# Mutating an antibody against a zinc ribbon protein

Our target was a C4-type zinc ribbon domain-containing protein from an unclassified Verrucomicrobiota bacterium, and the sequence may represent just one domain of it. The site was a largely helical surface with loops at its edges, mixing hydrophobic side chains with charged ones.

The target sequence: MSTIVNDLFALQQILARGDSAPAAKMALIQPLRERVPPAILAHFLRSLACGRRGVSLVRHGVCSECHIRVARATIHSLARPTDLHLCESCGAFLMLAPEEMPEAVPAPTPLAPAGPRRRGRPATLVVA

The starting antibody Fv, heavy and light variable domains: VH: QVQLQQSRAELARPGASVKMSCKASGYTFTRNSMQWVKQRPGQALEWIGYISPATGSTKNNQKFKDKATLTADKSSSTAYMQLSSLTSDDSAVYYCARGRYVIDYWGQGTTLTVSS VL: DIVLTQSPAILSVTPGDSVSLSCRASQSVYFTLHWYQQRSHESPRLLITYISLRFSGIPSRFSGNGSGTDFTLNINSVETEDFGMYFCQQDLQSPPTFGGGTKLEIK

A model of the two together, with the target as the first chain:
Amino acid sequence: MSTIVNDLFALQQILARGDSAPAAKMALIQPLRERVPPAILAHFLRSLACGRRGVSLVRHGVCSECHIRVARATIHSLARPTDLHLCESCGAFLMLAPEEMPEAVPAPTPLAPAGPRRRGRPATLVVA
Amino acid sequence: QVQLQQSRAELARPGASVKMSCKASGYTFTRNSMQWVKQRPGQALEWIGYISPATGSTKNNQKFKDKATLTADKSSSTAYMQLSSLTSDDSAVYYCARGRYVIDYWGQGTTLTVSS
Amino acid sequence: DIVLTQSPAILSVTPGDSVSLSCRASQSVYFTLHWYQQRSHESPRLLITYISLRFSGIPSRFSGNGSGTDFTLNINSVETEDFGMYFCQQDLQSPPTFGGGTKLEIK
């Protein structure tokens, strides 16, 4: 997950520690900054300047910075390493909390005990 | 709507101690840090230190480590700074200022005069 | 400690003039440089953060640029409420430090 949002999250952690960040972590500021497009970095930094997180974790469908529900389509998109998403309410970049990330498709036997129930519908999403 | 209301001006004698307050409103006190800054005429602003109200964790500029003690009371949303062993060099305006990442809002300042 | 040197110490101008205030760091502060305004008998207020980002409510006549060790605050067409002190500040390294300030005064 080496994405722009992960780089912003790392930068946020470093910038919040004004008291004793080791020199090795301070040396990461420049490389992390250079990997982020300027317009995206500017939006992120404006949030920090207002005392808000620039990156917000989403747990249980909710933005952890403003506590407003995130649209389901957006949550679905957060599970994929693709585009950036902003909270529509507070403007923070959204990142799915690690414990909410889907692993590889749970194919083996999550419901094995239930036995192979015939799924009449293609629903099954079967479409798989 | 963020406001930082500081305590009244102080007059003290050399060797005494004073404790100043900074009452915060308009934001969640425990979700930000409180900074303290000294201003004397003709000198640069000097950072004294900060406190995290959520944890009580503090950090002082080494220059002020034996001079300033920072505390906070979550229940009243108030930060405090105590200055000890006062000398005439401690005469200044002292600001509290909010800033987890960037110092963005400042209190009105508390003037301390140390007079022998 | 990182030293920030501001120049000039005093800048006398007529309203409508455009000015540039300099801040030089003793070592690189990357992009963690901020500018504050302090009018007479007031507390400081944040103008520009992270070199060039205007804080909320700050007029567009204020702008900032620079990198590394050399930074500039620009005021395009000075207005009467702009007179006062201007400070730069770094927070790359603890302790955060401020420049000595530039006084902008009416000519």

Residues are numbered sequentially along each chain, with no antibody numbering scheme. Every structure and every effect on binding here was computed, and none was measured. In each round, a script mutated the best design so far, which we will call the incumbent.

## Round 1: Heavy-chain Tyr101

After mutation of heavy-chain tyrosine 101 to asparagine, predicted affinity fell far below the incumbent's. This CDR-H3 tyrosine had packed against the target's Gln12, Leu15, Ala16 and Leu48. With asparagine, the antibody could not be placed with confidence. A small polar amide probably could not replace a broad ring on that mostly hydrophobic patch. We kept the tyrosine.

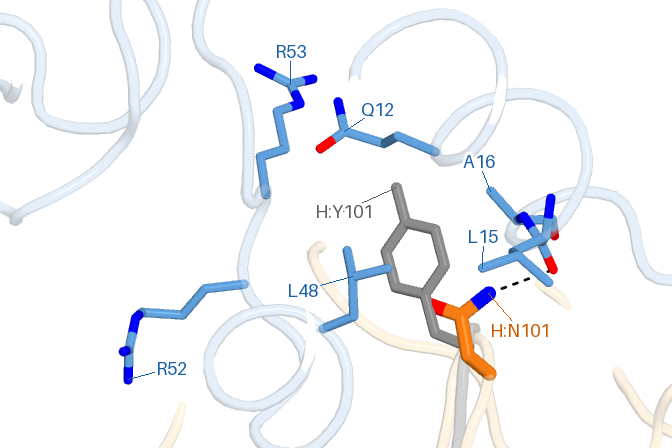
Heavy-chain tyrosine 101 to asparagine near target Gln12, Leu15, Ala16 and Leu48, with the old side chain gray, the new one orange and target residues blue. The close-ups each come from a single predicted structure, whose polar contacts are dashed; a bond that most other predictions lack is treated as absent in the text.

## Round 2: Heavy-chain Tyr50

Next came heavy-chain tyrosine 50 to tryptophan, and predicted binding held about level. In CDR-H2, the tyrosine had only grazed target Asp19, and the tryptophan only grazed target Arg17. One marginal contact replaced another, so the incumbent stayed.

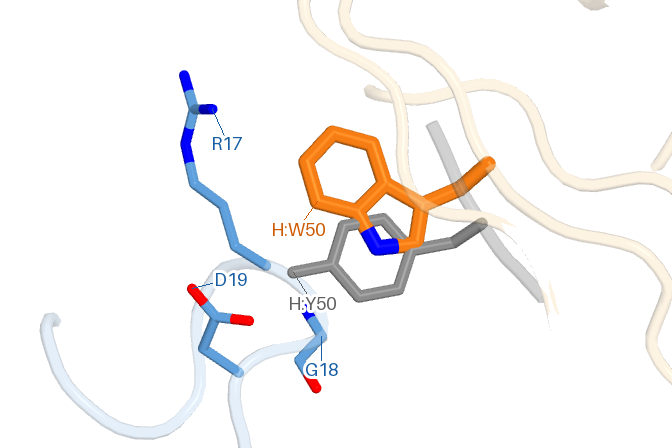
Heavy-chain tyrosine 50 to tryptophan beside target Arg17, Gly18 and Asp19.

## Round 3: Light-chain Tyr50

The short version for light-chain tyrosine 50 to glutamine: likely much worse binding. This tyrosine, in CDR-L2, had rested on target Leu45, and the glutamine variant had no reliable pose. A flexible polar side chain was presumably a poor partner for leucine. The mutation was dropped.

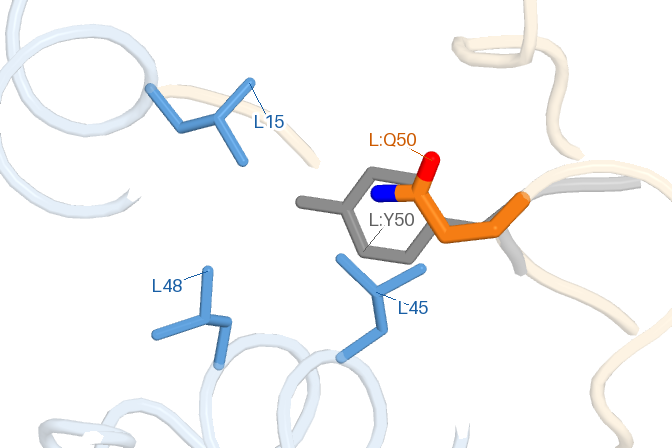
Light-chain tyrosine 50 to glutamine, laid onto the earlier design's pose, near target Leu15, Leu45 and Leu48.

## Round 4: Heavy-chain Asp104 and light-chain Tyr50

The variant combining heavy-chain aspartate 104 to isoleucine with light-chain tyrosine 50 to tryptophan was modelled as a weaker binder. Heavy-chain position 104, in CDR-H3, barely reached the target with either side chain. The tryptophan kept target Leu45, hydrogen-bonded to its backbone and added packing on Leu15.

Elsewhere, light-chain Tyr30 and Phe55 gained packing, but heavy-chain Arg31 and Arg98 lost hydrogen bonds to target His67 and the Cys50 backbone, and heavy-chain Val102 left target Ala49. Those losses may have outweighed the gains, though neither mutation could be blamed alone. Both were dropped.

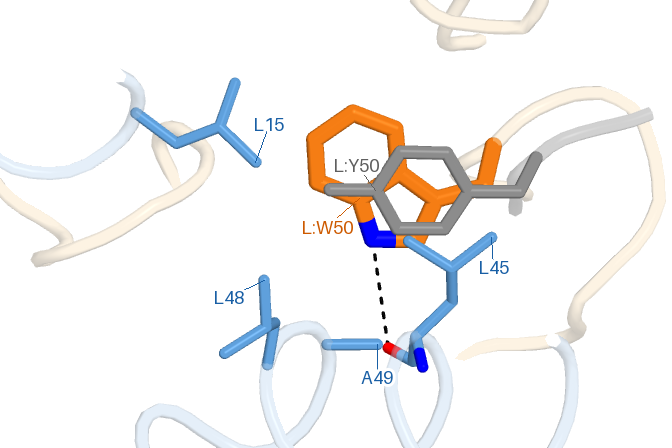
Light-chain tyrosine 50 to tryptophan among target Leu15, Leu45, Leu48 and Ala49.

## Round 5: Light-chain Leu92

After light-chain leucine 92 to phenylalanine, the binder showed a predicted gain in affinity. The CDR-L3 leucine had just brushed target Met26. Phenylalanine packed on target Pro22 and Lys25, and its backbone hydrogen-bonded to that lysine. Proline rings and the carbon stretch of lysine both make good surfaces for an aromatic ring, which plausibly explained the gain. This became the incumbent.

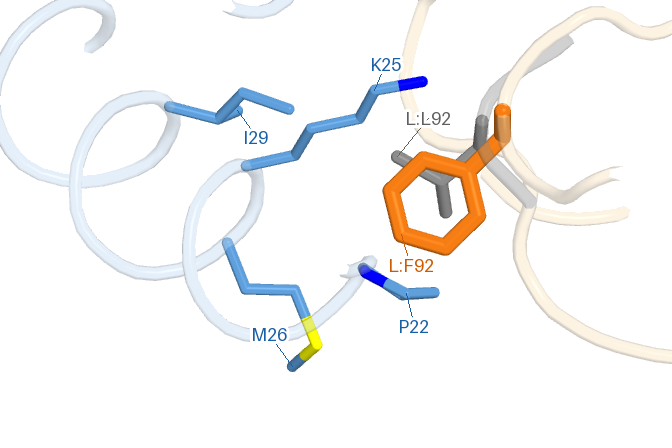
Light-chain leucine 92 to phenylalanine near target Pro22, Lys25, Met26 and Ile29.

## Round 6: Heavy-chain Gly99

We turned to heavy-chain glycine 99 to arginine, and modelled binding improved. The CDR-H3 glycine had hardly touched target Arg17, whereas arginine reached the backbone of target Leu15 and Ala16 with hydrogen bonds. Carbonyls near the end of a helix are often free to accept such bonds.

Its neighbours changed too: heavy-chain Arg100 hydrogen-bonded to the backbone of target Gly51, and heavy-chain Tyr101 packed on that glycine. Heavy-chain Arg98 and Val102 and light-chain Leu53 lost their contacts with target Cys50, Ala49 and Ala42, respectively. The trade was apparently favorable, and Arg99 was carried forward.

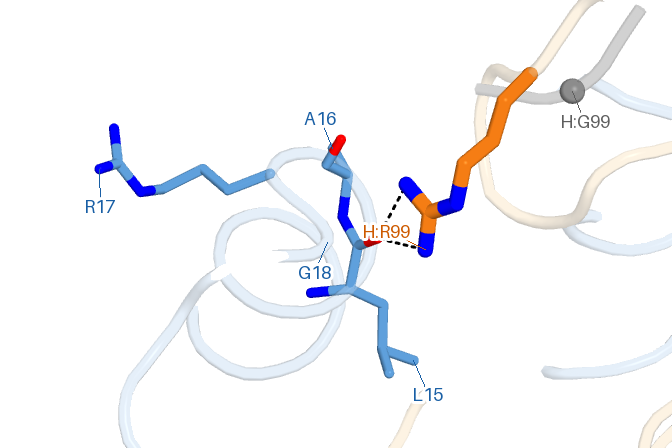
Heavy-chain glycine 99 to arginine beside target Leu15, Ala16, Arg17 and Gly18.

## Round 7: Heavy-chain Arg31 and light-chain Tyr30

For heavy-chain arginine 31 to glutamine together with light-chain tyrosine 30 to methionine, the verdict was likely worse binding. The CDR-H1 arginine had formed a salt bridge with target Glu65 while sitting near the like charge of target Arg53; glutamine made no lasting contact. In CDR-L1, methionine kept the tyrosine's packing on target Met26 and Ile29 but lost Gln30. Either loss could have mattered, and we kept neither mutation.

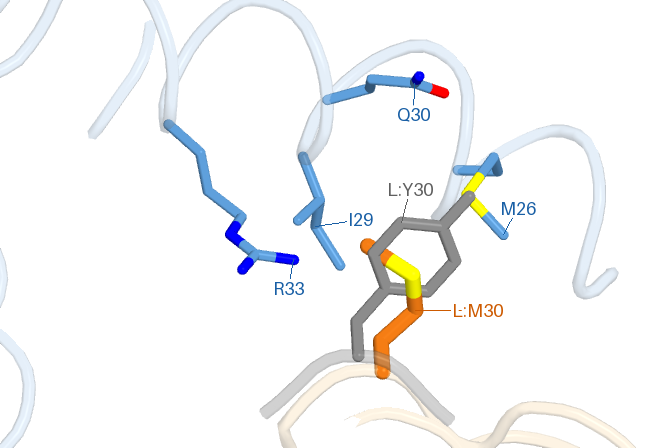
Light-chain tyrosine 30 to methionine near target Met26, Ile29, Gln30 and Arg33.

## Round 8: Heavy-chain Arg100 and light-chain Leu53

With heavy-chain arginine 100 to asparagine and light-chain leucine 53 to asparagine, the modelled antibody seemed a far weaker binder. Heavy-chain Asn100 kept the hydrogen bond to the target's Gly51 backbone and removed a like-charge approach to Arg53, which on paper sounded helpful. In CDR-L2, however, Asn53 gave up target Leu45, packing on Arg46 and Ala49.

Heavy-chain Arg31 also lost its salt bridge, and heavy-chain Tyr101 its contact with target Gly51. Lost hydrophobic packing was one plausible cause, but the mutations were not tested separately. The incumbent stood.

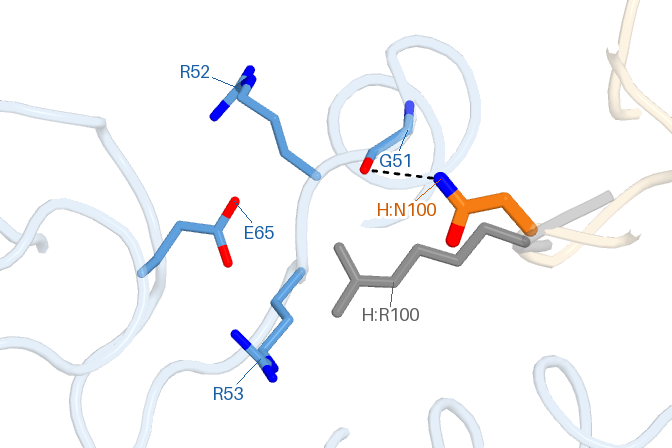
Heavy-chain arginine 100 to asparagine near target Gly51, Arg52, Arg53 and Glu65.

## Round 9: Light-chain Thr32 and Leu53

After light-chain threonine 32 to leucine and light-chain leucine 53 to isoleucine, predicted affinity rose above the incumbent's. In CDR-L1, threonine had barely reached target Leu15, and the longer, nonpolar leucine packed against it. Isoleucine preserved the contacts with target Leu45 and Arg46. The new leucine pairing was a tempting explanation, but the credit belonged to the two mutations jointly, and both entered the incumbent.

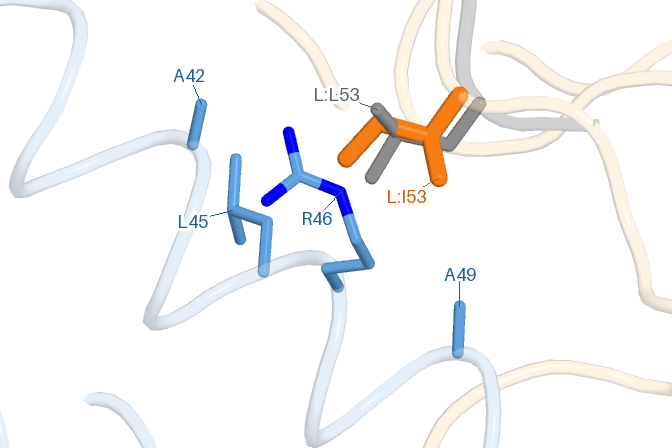
Light-chain leucine 53 to isoleucine near target Ala42, Leu45, Arg46 and Ala49.

## Round 10: Heavy-chain Tyr101 and light-chain Tyr50

Then came heavy-chain tyrosine 101 to valine with light-chain tyrosine 50 to leucine, and computed binding worsened sharply. The heavy-chain ring had covered target Gln12, Leu15, Ala16, Leu48 and Gly51, and the light-chain ring Leu45 and Leu48. Without them, no trustworthy pose emerged. Both replacements were hydrophobic, suggesting that size or flat shape also mattered in at least one position. Both tyrosines stayed.

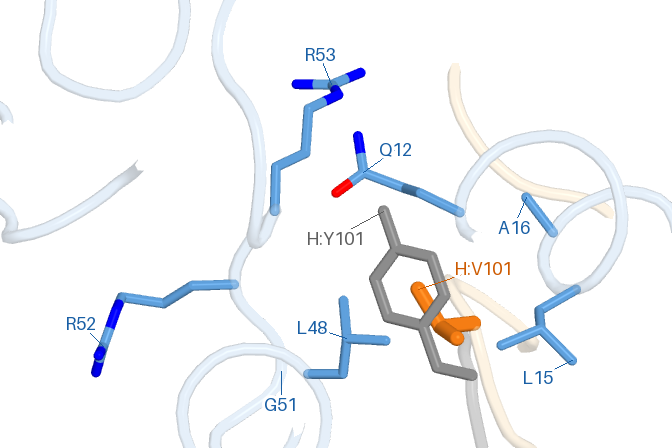
Heavy-chain tyrosine 101 to valine among target Gln12, Leu15, Ala16, Leu48 and Gly51.

## Round 11: Light-chain Tyr50

In brief, light-chain tyrosine 50 to glutamate meant likely far worse binding. The tyrosine had lain against target Leu45 and Leu48, and the variant could not be confidently positioned. Burying a carboxylate against leucines is costly, although the glutamine result suggested that swapping the ring for a polar side chain was damaging even without a charge. The incumbent remained.

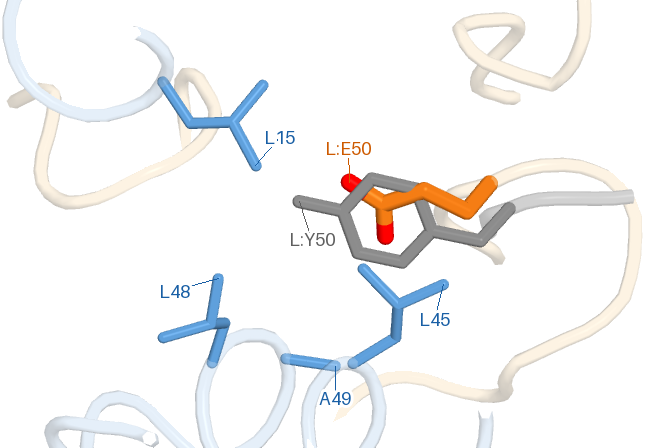
Light-chain tyrosine 50 to glutamate near target Leu15, Leu45, Leu48 and Ala49.

## Round 12: Light-chain Gln93

The variant with light-chain glutamine 93 to serine seemed no different as a binder in the model. The CDR-L3 glutamine had packed on target Pro22, while serine only skimmed Pro22 and Lys25. That packing apparently contributed little, and we retained glutamine.

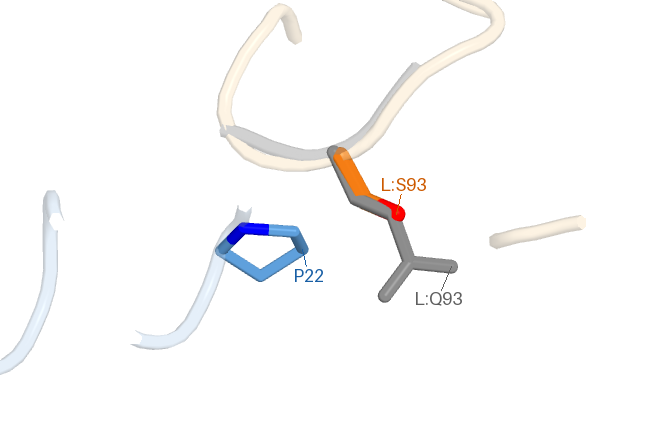
Light-chain glutamine 93 to serine beside target Pro22.

## Round 13: Heavy-chain Val102

After heavy-chain valine 102 to isoleucine, predicted affinity was on a par with the incumbent's. The CDR-H3 valine no longer had a steady target contact, and the longer isoleucine reached target Ala49. An added contact, then, did not guarantee a better design; this one was perhaps too small to matter. Valine stayed.

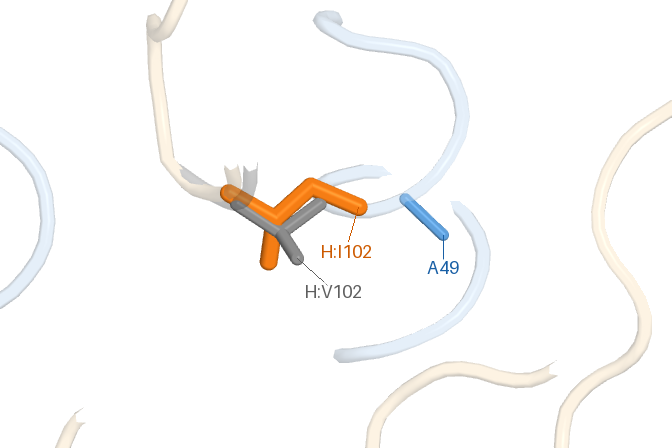
Heavy-chain valine 102 to isoleucine beside target Ala49.

## Round 14: Heavy-chain Arg31 and Thr58

We next examined heavy-chain arginine 31 to aspartate with heavy-chain threonine 58 to serine, and predicted binding held. By now the arginine lacked its salt bridge and merely sat near target Arg53. Reversing the charge removed that possible repulsion, but aspartate found no steady partner. Heavy-chain position 58, in CDR-H2, had none before or after. Neither mutation was adopted.

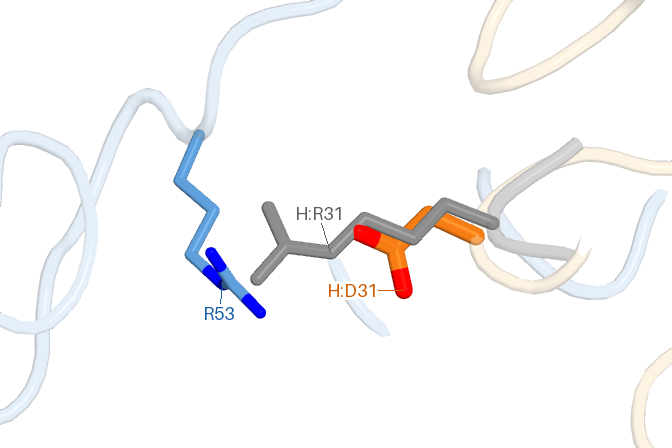
Heavy-chain arginine 31 to aspartate near target Arg53.

## Round 15: Light-chain Asp91

The short version for light-chain aspartate 91 to threonine: likely no change in binding. Both versions of this CDR-L3 residue hydrogen-bonded to target Lys25 through their own backbone, which probably explained why the side chain made little difference. The incumbent was unchanged.

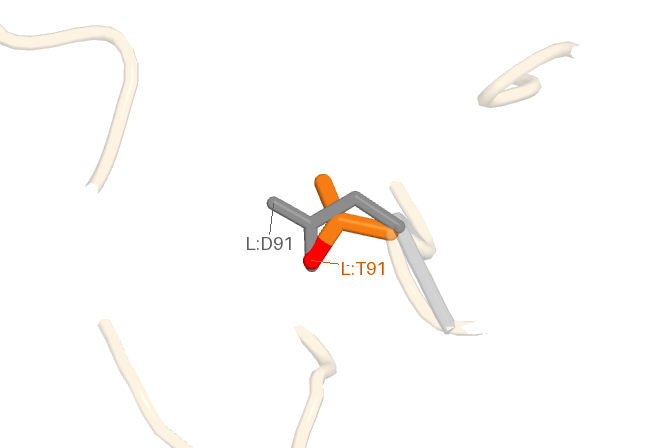
Light-chain aspartate 91 to threonine, with no target residue close enough to be drawn.

## The resulting design

The best design overall was the incumbent from round 9: VH: QVQLQQSRAELARPGASVKMSCKASGYTFTRNSMQWVKQRPGQALEWIGYISPATGSTKNNQKFKDKATLTADKSSSTAYMQLSSLTSDDSAVYYCARRRYVIDYWGQGTTLTVSS VL: DIVLTQSPAILSVTPGDSVSLSCRASQSVYFLLHWYQQRSHESPRLLITYISIRFSGIPSRFSGNGSGTDFTLNINSVETEDFGMYFCQQDFQSPPTFGGGTKLEIK

It carried heavy-chain Arg99 and light-chain Leu32, Ile53 and Phe92. Its interface was modelled with confidence, and it was predicted to bind far better than the starting antibody.

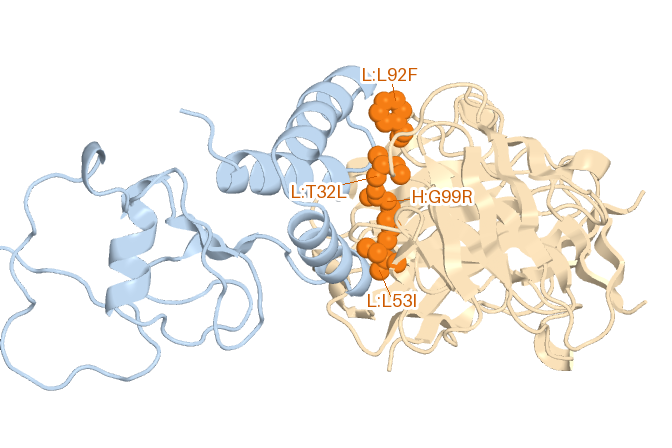
The whole final complex, with the target pale blue, the binder pale orange and side chains that differ from the start as orange spheres.

## What this target wants from a binder

Above all, the predictions favored tyrosines at heavy-chain 101 and light-chain 50, covering the target's hydrophobic patch of Leu15, Ala16, Leu45 and Leu48. They also favored an aromatic ring at light-chain 92 against target Pro22 and Lys25, and an arginine at heavy-chain 99 reaching the target backbone around Leu15. Light-chain Leu32 and Ile53, favored as a pair, added or preserved nonpolar packing on target Leu15 and Leu45.

Around this core, light-chain Tyr30 and Phe31 packed on the target helix bearing Ile29, heavy-chain Arg100 bonded to the target's Gly51 backbone, and heavy-chain Tyr50, initially marginal, ended up hydrogen-bonded to target Asp19 and the Arg17 backbone.

The substitutions tried at light-chain 91 and 93 and heavy-chain 102 made little predicted difference, and no variant that removed a like charge near target Arg53 came out ahead. What the predictions argued against most firmly was replacing either central tyrosine with a smaller side chain, particularly a polar or charged one.